# A notebook on binder designs for an HxlR-family regulator

One tyrosine gave this site its character: it lay on a target helix with other aromatic rings close by, and the starting binder touched it from both of its contacting helices. The target was a bacterial transcriptional regulator of the HxlR family, a group of DNA-binding proteins.

Target sequence: MTYDEFLQAVKTNTLPEISREHPVTQALVMLQGKWKNHILYELLCHGRMRFGEIKKLVPEITNTMLAATLRELESYGLIHRIQYNEIPPHVEYYLTDKGKDLMPVYYEIFKWAYMHLNDSHAKEPGNT

Starting binder, 63 residues: GAEEAKRLYKEALSLAKTKNDKTFIRYFYMLAKNMAERSGEKEKEEIYEDASEELREIIRRLQ

Every structure and every binding effect below came out of a calculation; nothing was tested at the bench.

That tyrosine is the target's Tyr107. Around it the target offered Tyr41, Tyr106, Phe110 and Tyr114, with Leu44 and Met103 adding greasy surface and Lys100 and Lys111 adding positive charge. The binder met this patch with helix 2 (Phe24, Tyr27, Phe28, Leu31, Met35 and neighbors) and helix 3 (Asp50, Glu54, Ile58, Arg61). In the starting model, the binder's Asp50 hydrogen-bonded to target Tyr107 and formed a salt bridge with target Lys111. This design was the first baseline.

## M35L and R38K

Two swaps on the binder's helix 2, M35L and R38K, were made together. The pair is predicted to be harmful, and the baseline stayed as it was. Met35 had packed against the target's Met103, Pro104 and Tyr107, while Arg38 lay along Lys100 and Met103 despite sharing Lys100's positive charge. The new side chains could not be placed reliably. Both swaps keep the general character of the residue, so the contacts do not explain the drop.

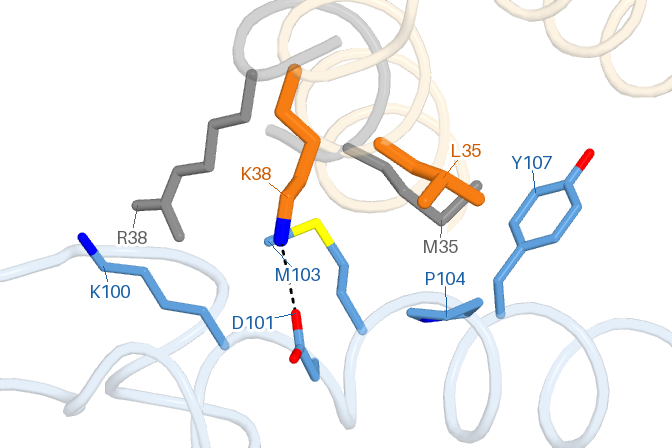
Close-up of M35L and R38K, with the old side chains in gray, the new ones in orange and target residues Lys100, Asp101, Met103, Pro104 and Tyr107 in blue. Throughout, dashed lines are the polar contacts of just the one model drawn; the text goes by what most predictions agree on, which may be fewer bonds.

## F24Y and F28Q

The next design carried F24Y and F28Q, again on helix 2. It was strongly disfavored by the calculation, so the baseline did not change. In the baseline, the binder's Phe24 packed on target Tyr114, and Phe28 lay against target Tyr107 and Lys111. The variant gave no trustworthy placement for either replacement. Glutamine is polar and has no ring, which may suit the surface near Tyr107 poorly, but the pair does not show which swap did the damage.

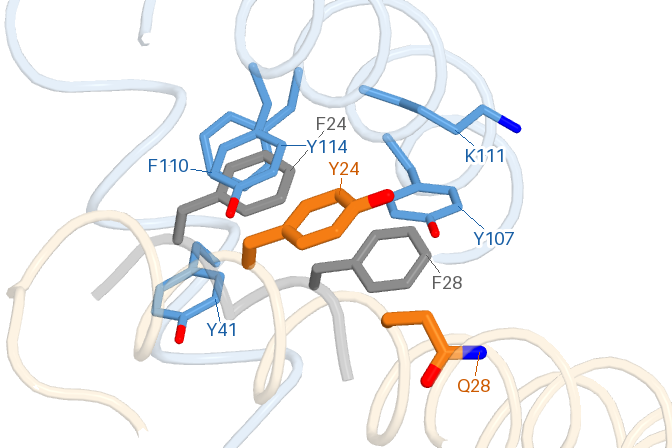
Close-up of F24Y and F28Q near target residues Tyr41, Tyr107, Phe110, Lys111 and Tyr114.

## R38F and D50W

R38F on helix 2 was paired with D50W on helix 3. Predicted affinity decreased by a large margin, and the baseline was kept. The binder's Asp50 had supplied the hydrogen bond to target Tyr107 and the salt bridge to target Lys111, although it also sat near the like-charged Glu108. Tryptophan carries no negative charge, so losing that salt bridge is a plausible part of the cost. The new contacts could not be read with confidence, and the share due to R38F remained open.

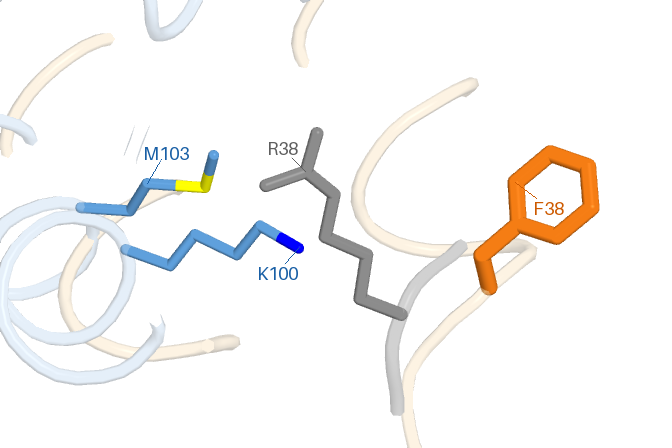
Close-up of R38F, laid onto the earlier design's pose, with target residues Lys100 and Met103.

## F28Y and N34S

Here the swaps were F28Y and N34S, both on helix 2. The design is predicted to bind much more weakly; the baseline held. Phe28 had packed on the target's Tyr107 and Lys111, whereas the binder's Asn34 had only grazed Leu44 and Cys45. Neither new residue settled into a dependable position. Tyrosine adds a polar hydroxyl to the ring at position 28, which may have been unwelcome there, but the contacts leave most of the result unexplained.

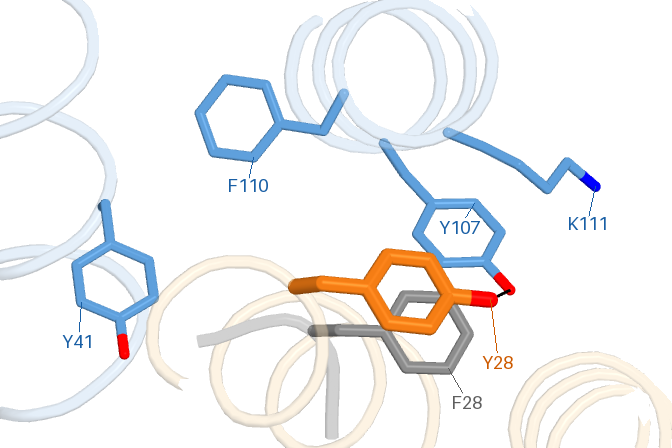
Close-up of F28Y near target residues Tyr41, Tyr107, Phe110 and Lys111.

## F24Y and N34F

F24Y was made again, this time alongside N34F. Computed binding went up, and this design became the new baseline. The side chain of the binder's Tyr24 hydrogen-bonded to the backbone of target Phe110 and packed on Phe110 and Tyr114. Phe34, replacing an asparagine with little contact, packed on target Leu44, Lys100 and Met103. There were losses too: the binder's Asp21 gave up its hydrogen bond to target Asn118, and Met35 its contact with Met103. A large nonpolar ring probably suits Leu44 and Met103 better than asparagine does, but the gain belongs to the pair.

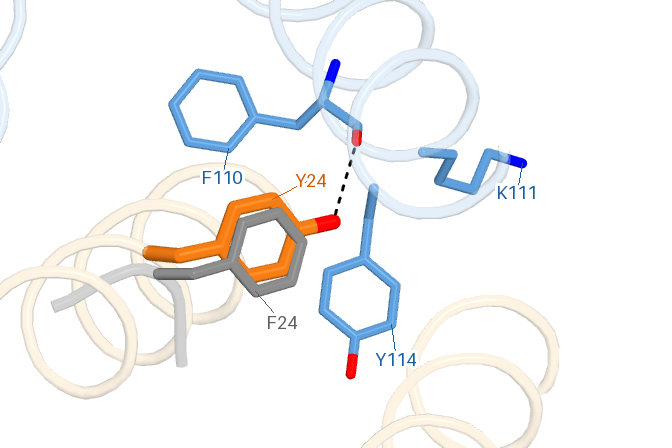
Close-up of F24Y near target residues Phe110, Lys111 and Tyr114.

## Y27F and E46K

Y27F on helix 2 was combined with E46K on helix 3. The calculation disfavored the pair heavily, and the baseline was retained. The binder's Tyr27 had packed on target Tyr41, Glu42, Cys45 and Phe110 and hydrogen-bonded to Glu42. Phe27 kept only Tyr41 and Phe110. Without a hydroxyl it could not keep the bond to Glu42, a possible cost. Position 46 had no steady target contact before or after, so the model does not reveal what E46K contributed.

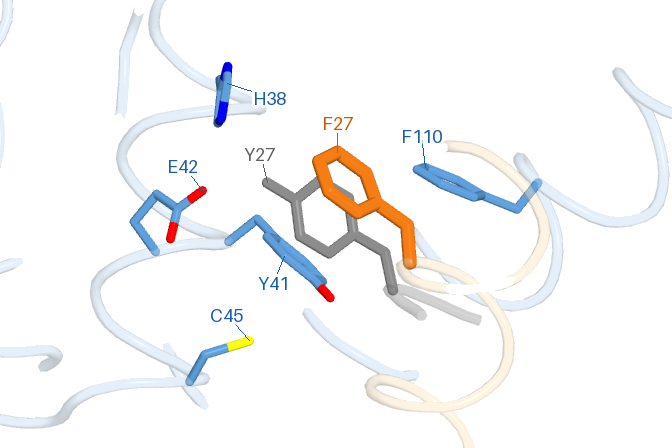
Close-up of Y27F near target residues His38, Tyr41, Glu42, Cys45 and Phe110.

## D21S and L31P

D21S and L31P both fell on helix 2. Together they are predicted to be very harmful, and the baseline remained in place. The binder's Asp21 no longer had a steady target contact, but Leu31 was central, packing on the target's Leu44, Met103, Tyr106, Tyr107 and Phe110. No reliable arrangement emerged for the variant. Proline disrupts helices, so L31P is the likelier culprit, though the two swaps were not separated.

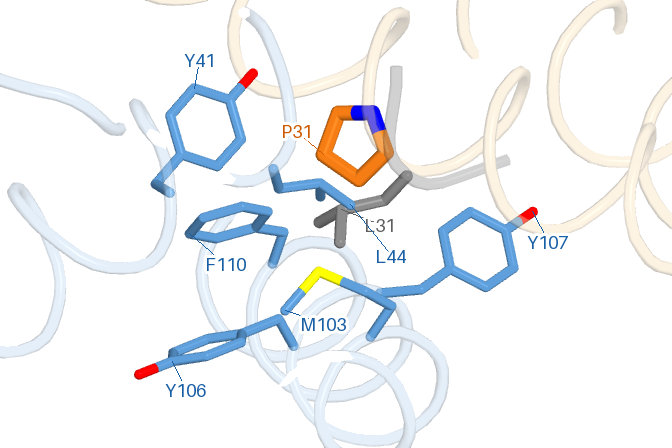
Close-up of L31P near target residues Tyr41, Leu44, Met103, Tyr106, Tyr107 and Phe110.

## R38W and E54P

This design joined R38W on helix 2 to E54P on helix 3. Predicted affinity fell far below the baseline, which was left unchanged. The binder's Arg38 had sat near the like-charged Lys100 of the target, and Glu54 had packed on target Lys111. Both replacements lacked a credible placement. A proline within helix 3 may have disturbed the helix that carries Asp50, but the bulky tryptophan could also have contributed.

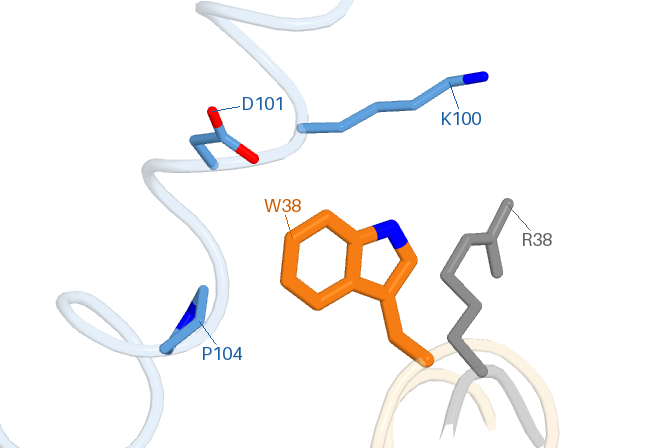
Close-up of R38W near target residues Lys100, Asp101 and Pro104.

## T23F and Y27F

Y27F returned, now accompanied by T23F one helical turn earlier. The pair is predicted to be helpful and became the new baseline. Thr23 had made no steady contact; the binder's Phe23 packed on target Asn37, His38 and Tyr41. Phe27 again lost the hydrogen bond to Glu42, but it now packed on Asn37, Tyr41, Leu44, Tyr106 and Phe110. The binder's Tyr24 exchanged its bond to the backbone of Phe110 for one to Asn37. Added aromatic surface may have outweighed the lost polar contact in this setting.

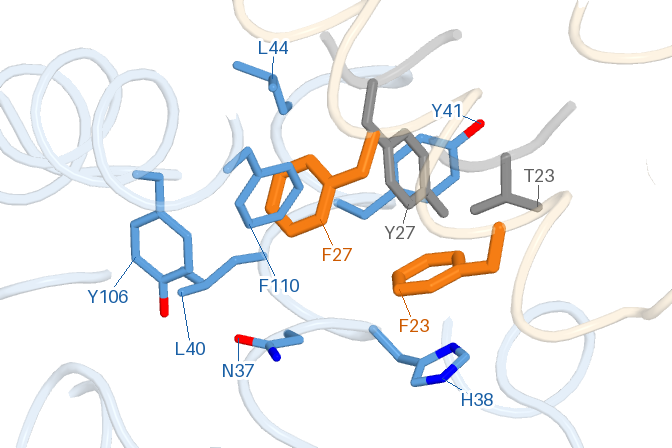
Close-up of Y27F and T23F near target residues Asn37, His38, Leu40, Tyr41, Leu44, Tyr106 and Phe110.

## R26Y and R61E

R26Y on helix 2 and R61E on helix 3 were tried next. Computed binding went down sharply, and the baseline stood. The binder's Arg26 had packed on target Tyr41, while the side chain of Arg61 had hydrogen-bonded to the backbone of target Tyr114. Neither replacement could be located dependably. Glutamate is shorter than arginine and reverses its charge, so it may not have replaced that bond; the effect of R26Y could not be isolated.

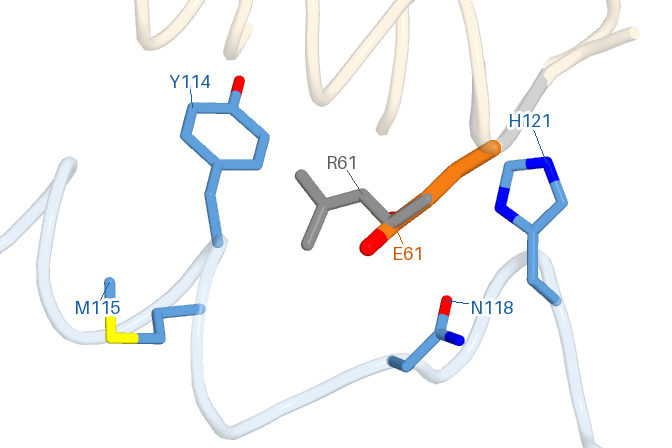
Close-up of R61E, laid onto the earlier design's pose, with target residues Tyr114, Met115, Asn118 and His121.

## F27M and M30I

F27M and M30I altered two neighboring positions on helix 2. The design is predicted to bind far more weakly, so neither swap was kept. The binder's Met27 held on to target Tyr41 and Phe110 but lost Asn37, Leu44 and Tyr106. Ile30 traded Tyr41 for Leu44 while keeping Cys45. Methionine has no aromatic ring to offer the target's cluster of rings, a likely weakness, although M30I came with it.

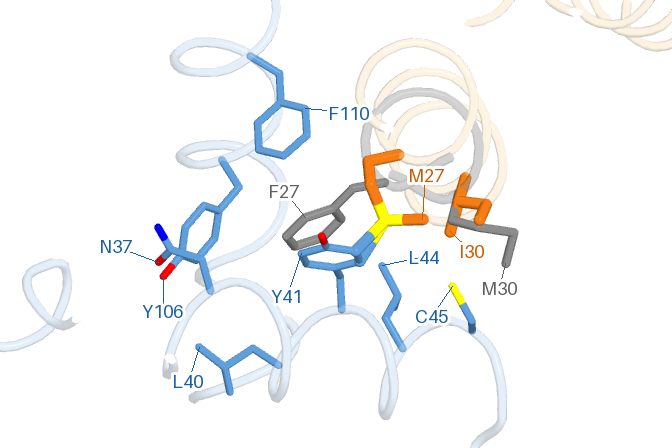
Close-up of F27M and M30I near target residues Asn37, Leu40, Tyr41, Leu44, Cys45, Tyr106 and Phe110.

## I25T and A32V

I25T and A32V were both helix 2 swaps. The calculation strongly disfavored them, and the baseline continued. The binder's Ile25 had made only slight contact with target Tyr114, and Thr25 made none that lasted. Val32 lost Ala32's contact with Tyr107. Elsewhere, the binder's Arg38 lost its hydrogen bond to the backbone of target Lys100. These scattered losses fit a weaker interface but do not show which swap caused it.

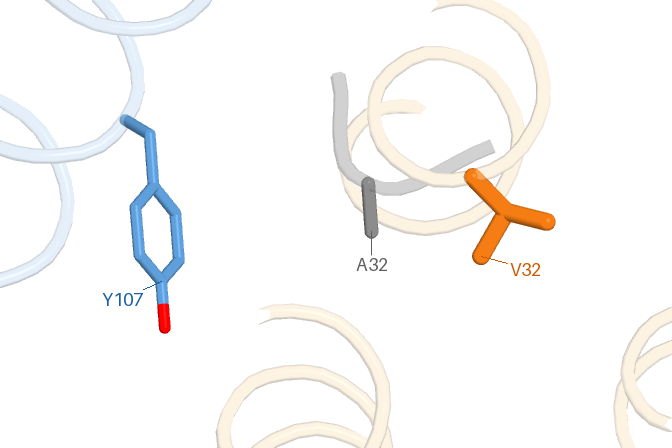
Close-up of A32V near target residue Tyr107.

## F23T and Y24F

F23T and Y24F together restored the starting residues at two positions. Predicted affinity decreased greatly, and the baseline was not replaced. The binder's Thr23 lost all steady contact with target Asn37, His38 and Tyr41. Phe24 packed on Phe110 and Tyr114 but no longer hydrogen-bonded to Asn37. Threonine is small and has no ring, which probably left the surface around Tyr41 poorly covered; the missing tyrosine hydroxyl may have added to the cost.

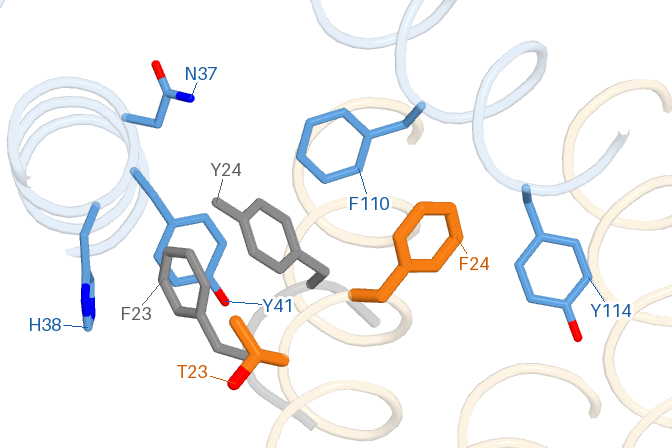
Close-up of Y24F and F23T near target residues Asn37, His38, Tyr41, Phe110 and Tyr114.

## I25K and F27I

The swaps here were I25K and F27I, on helix 2. They are predicted to be severely harmful, and the baseline persisted. The binder's Phe27 had spanned target Asn37, Tyr41, Leu44, Tyr106 and Phe110, whereas Ile25 had scarcely met Tyr114. No convincing contacts could be assigned to the replacements. Isoleucine is smaller than phenylalanine and not aromatic, a plausible handicap, while the charge brought by I25K may also have mattered.

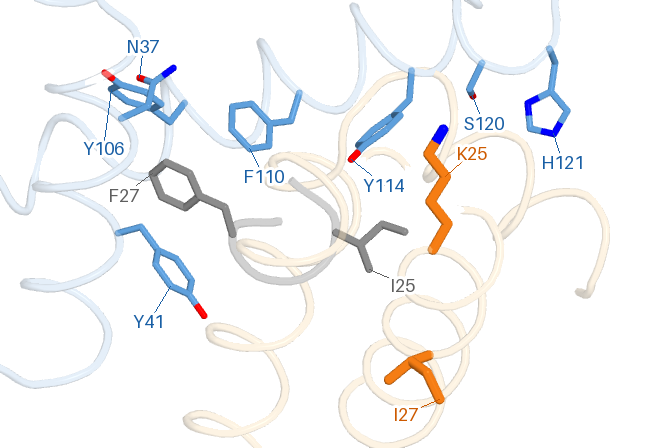
Close-up of F27I and I25K, laid onto the earlier design's pose, with target residues Asn37, Tyr41, Tyr106, Phe110, Tyr114, Ser120 and His121.

## F34V and M35K

F34V and M35K changed adjacent helix 2 residues. Computed binding dropped a long way, and the baseline was preserved. The binder's Phe34 had covered target Leu44, Lys100 and Met103; Met35 had packed on Pro104 and Tyr107. Neither new side chain had a dependable pose. Valine offers less surface, and lysine puts a charge where a nonpolar chain had been, so either could have hurt.

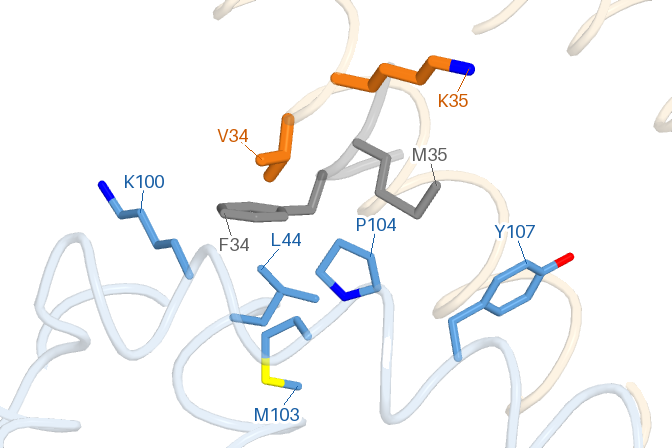
Close-up of F34V and M35K near target residues Leu44, Lys100, Met103, Pro104 and Tyr107.

## M30H and E54V

M30H on helix 2 was paired with E54V on helix 3. The design is predicted to bind much more tightly, and it became the new baseline. The binder's His30 kept Met30's contacts with target Tyr41 and Cys45. Val54 still packed on Lys111 and also reached Tyr114 and Met115, while the binder's Glu57 gained contact with Met115. A nonpolar side chain plausibly suits Tyr114 and Met115 better than glutamate, but M30H may share the credit.

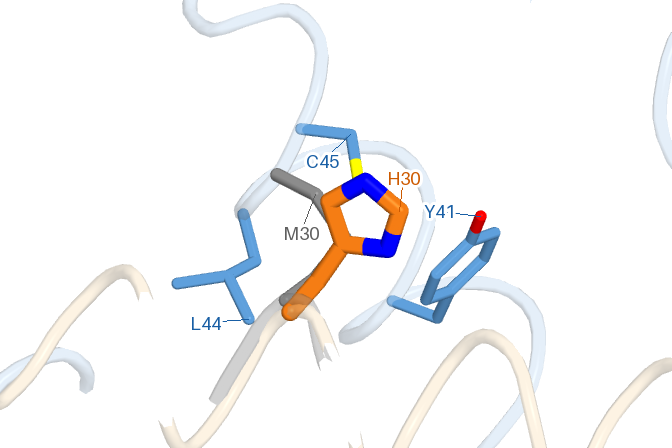
Close-up of M30H near target residues Tyr41, Leu44 and Cys45.

## A32V and I58Y

A32V came back, joined by I58Y on helix 3. The pair is predicted to be essentially neutral, and the baseline was not changed. The binder's Val32 still packed on target Tyr107, and Tyr58 on Tyr114. Ile25 gained contact with Tyr114, but the hydrogen bonds from Arg38 to the backbone of Lys100, and from Asp50 and the backbone of Ala51 to Tyr107, were lost. Gains and losses may roughly have cancelled.

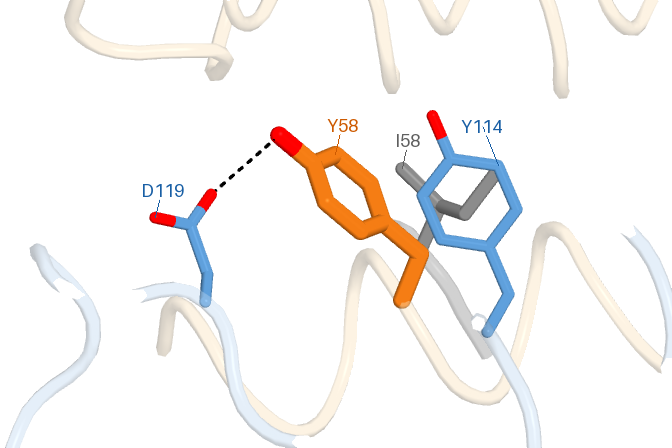
Close-up of I58Y near target residues Tyr114 and Asp119.

## F23M and E57D

F23M on helix 2 was combined with E57D on helix 3. This design was disfavored by a wide margin, leaving the baseline in force. The binder's Met23 kept target His38 but lost Asn37 and Tyr41, and Asp57 lost Glu57's contact with Met115. Methionine lacks phenylalanine's ring, and aspartate is shorter than glutamate; both differences could have contributed.

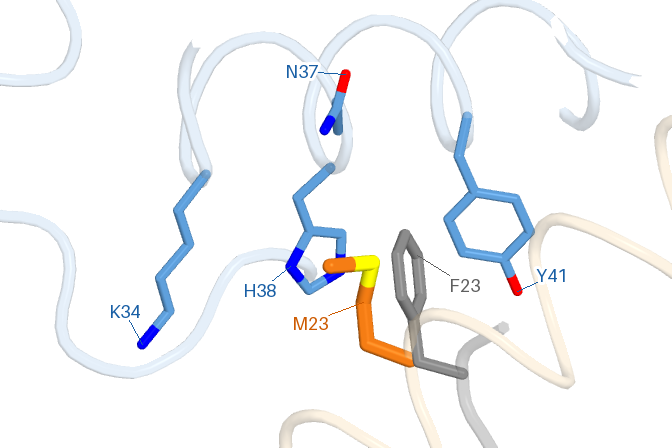
Close-up of F23M near target residues Lys34, Asn37, His38 and Tyr41.

## The best design

The overall best was the design that introduced M30H and E54V, on top of F24Y, N34F, T23F and Y27F. It is predicted to bind far more tightly than the starting design.

Best binder sequence: GAEEAKRLYKEALSLAKTKNDKFYIRFFYHLAKFMAERSGEKEKEEIYEDASEVLREIIRRLQ

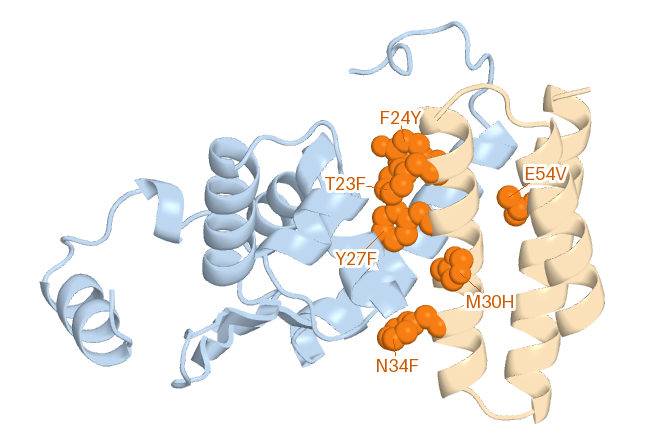
The whole final complex, with the target in pale blue, the binder in pale orange and the side chains that differ from the start as orange spheres.

## What this target wants from a binder

The predictions favor a helix 2 rich in aromatic and nonpolar side chains. Phenylalanine at binder positions 23 and 27 suited the target's Asn37, Tyr41 and Phe110 region; threonine or methionine at 23, and methionine or isoleucine at 27, appeared only in losing pairs. Phe28 is best left alone, since glutamine and tyrosine both did so. Phe34 is favored beside Leu44 and Met103, and Leu31 and Met35 belong to the same nonpolar surface. Tyr24 adds polar contact, though F24Y succeeded in only one of its two pairings.

Charge mattered at the edges. Asp50 faces Lys111, Arg38 reaches Asp101 and the backbone of Lys100, and Arg61 bonds to the backbone of Tyr114 and Leu117; every replacement tried at these positions was in a losing pair. On helix 3, valine at 54 is favored near Tyr114 and Met115.

The predictions advise against proline within either contacting helix, and against polar or smaller residues where aromatic rings meet the target. Because swaps were always made in pairs, these remain leanings for single positions, not proofs.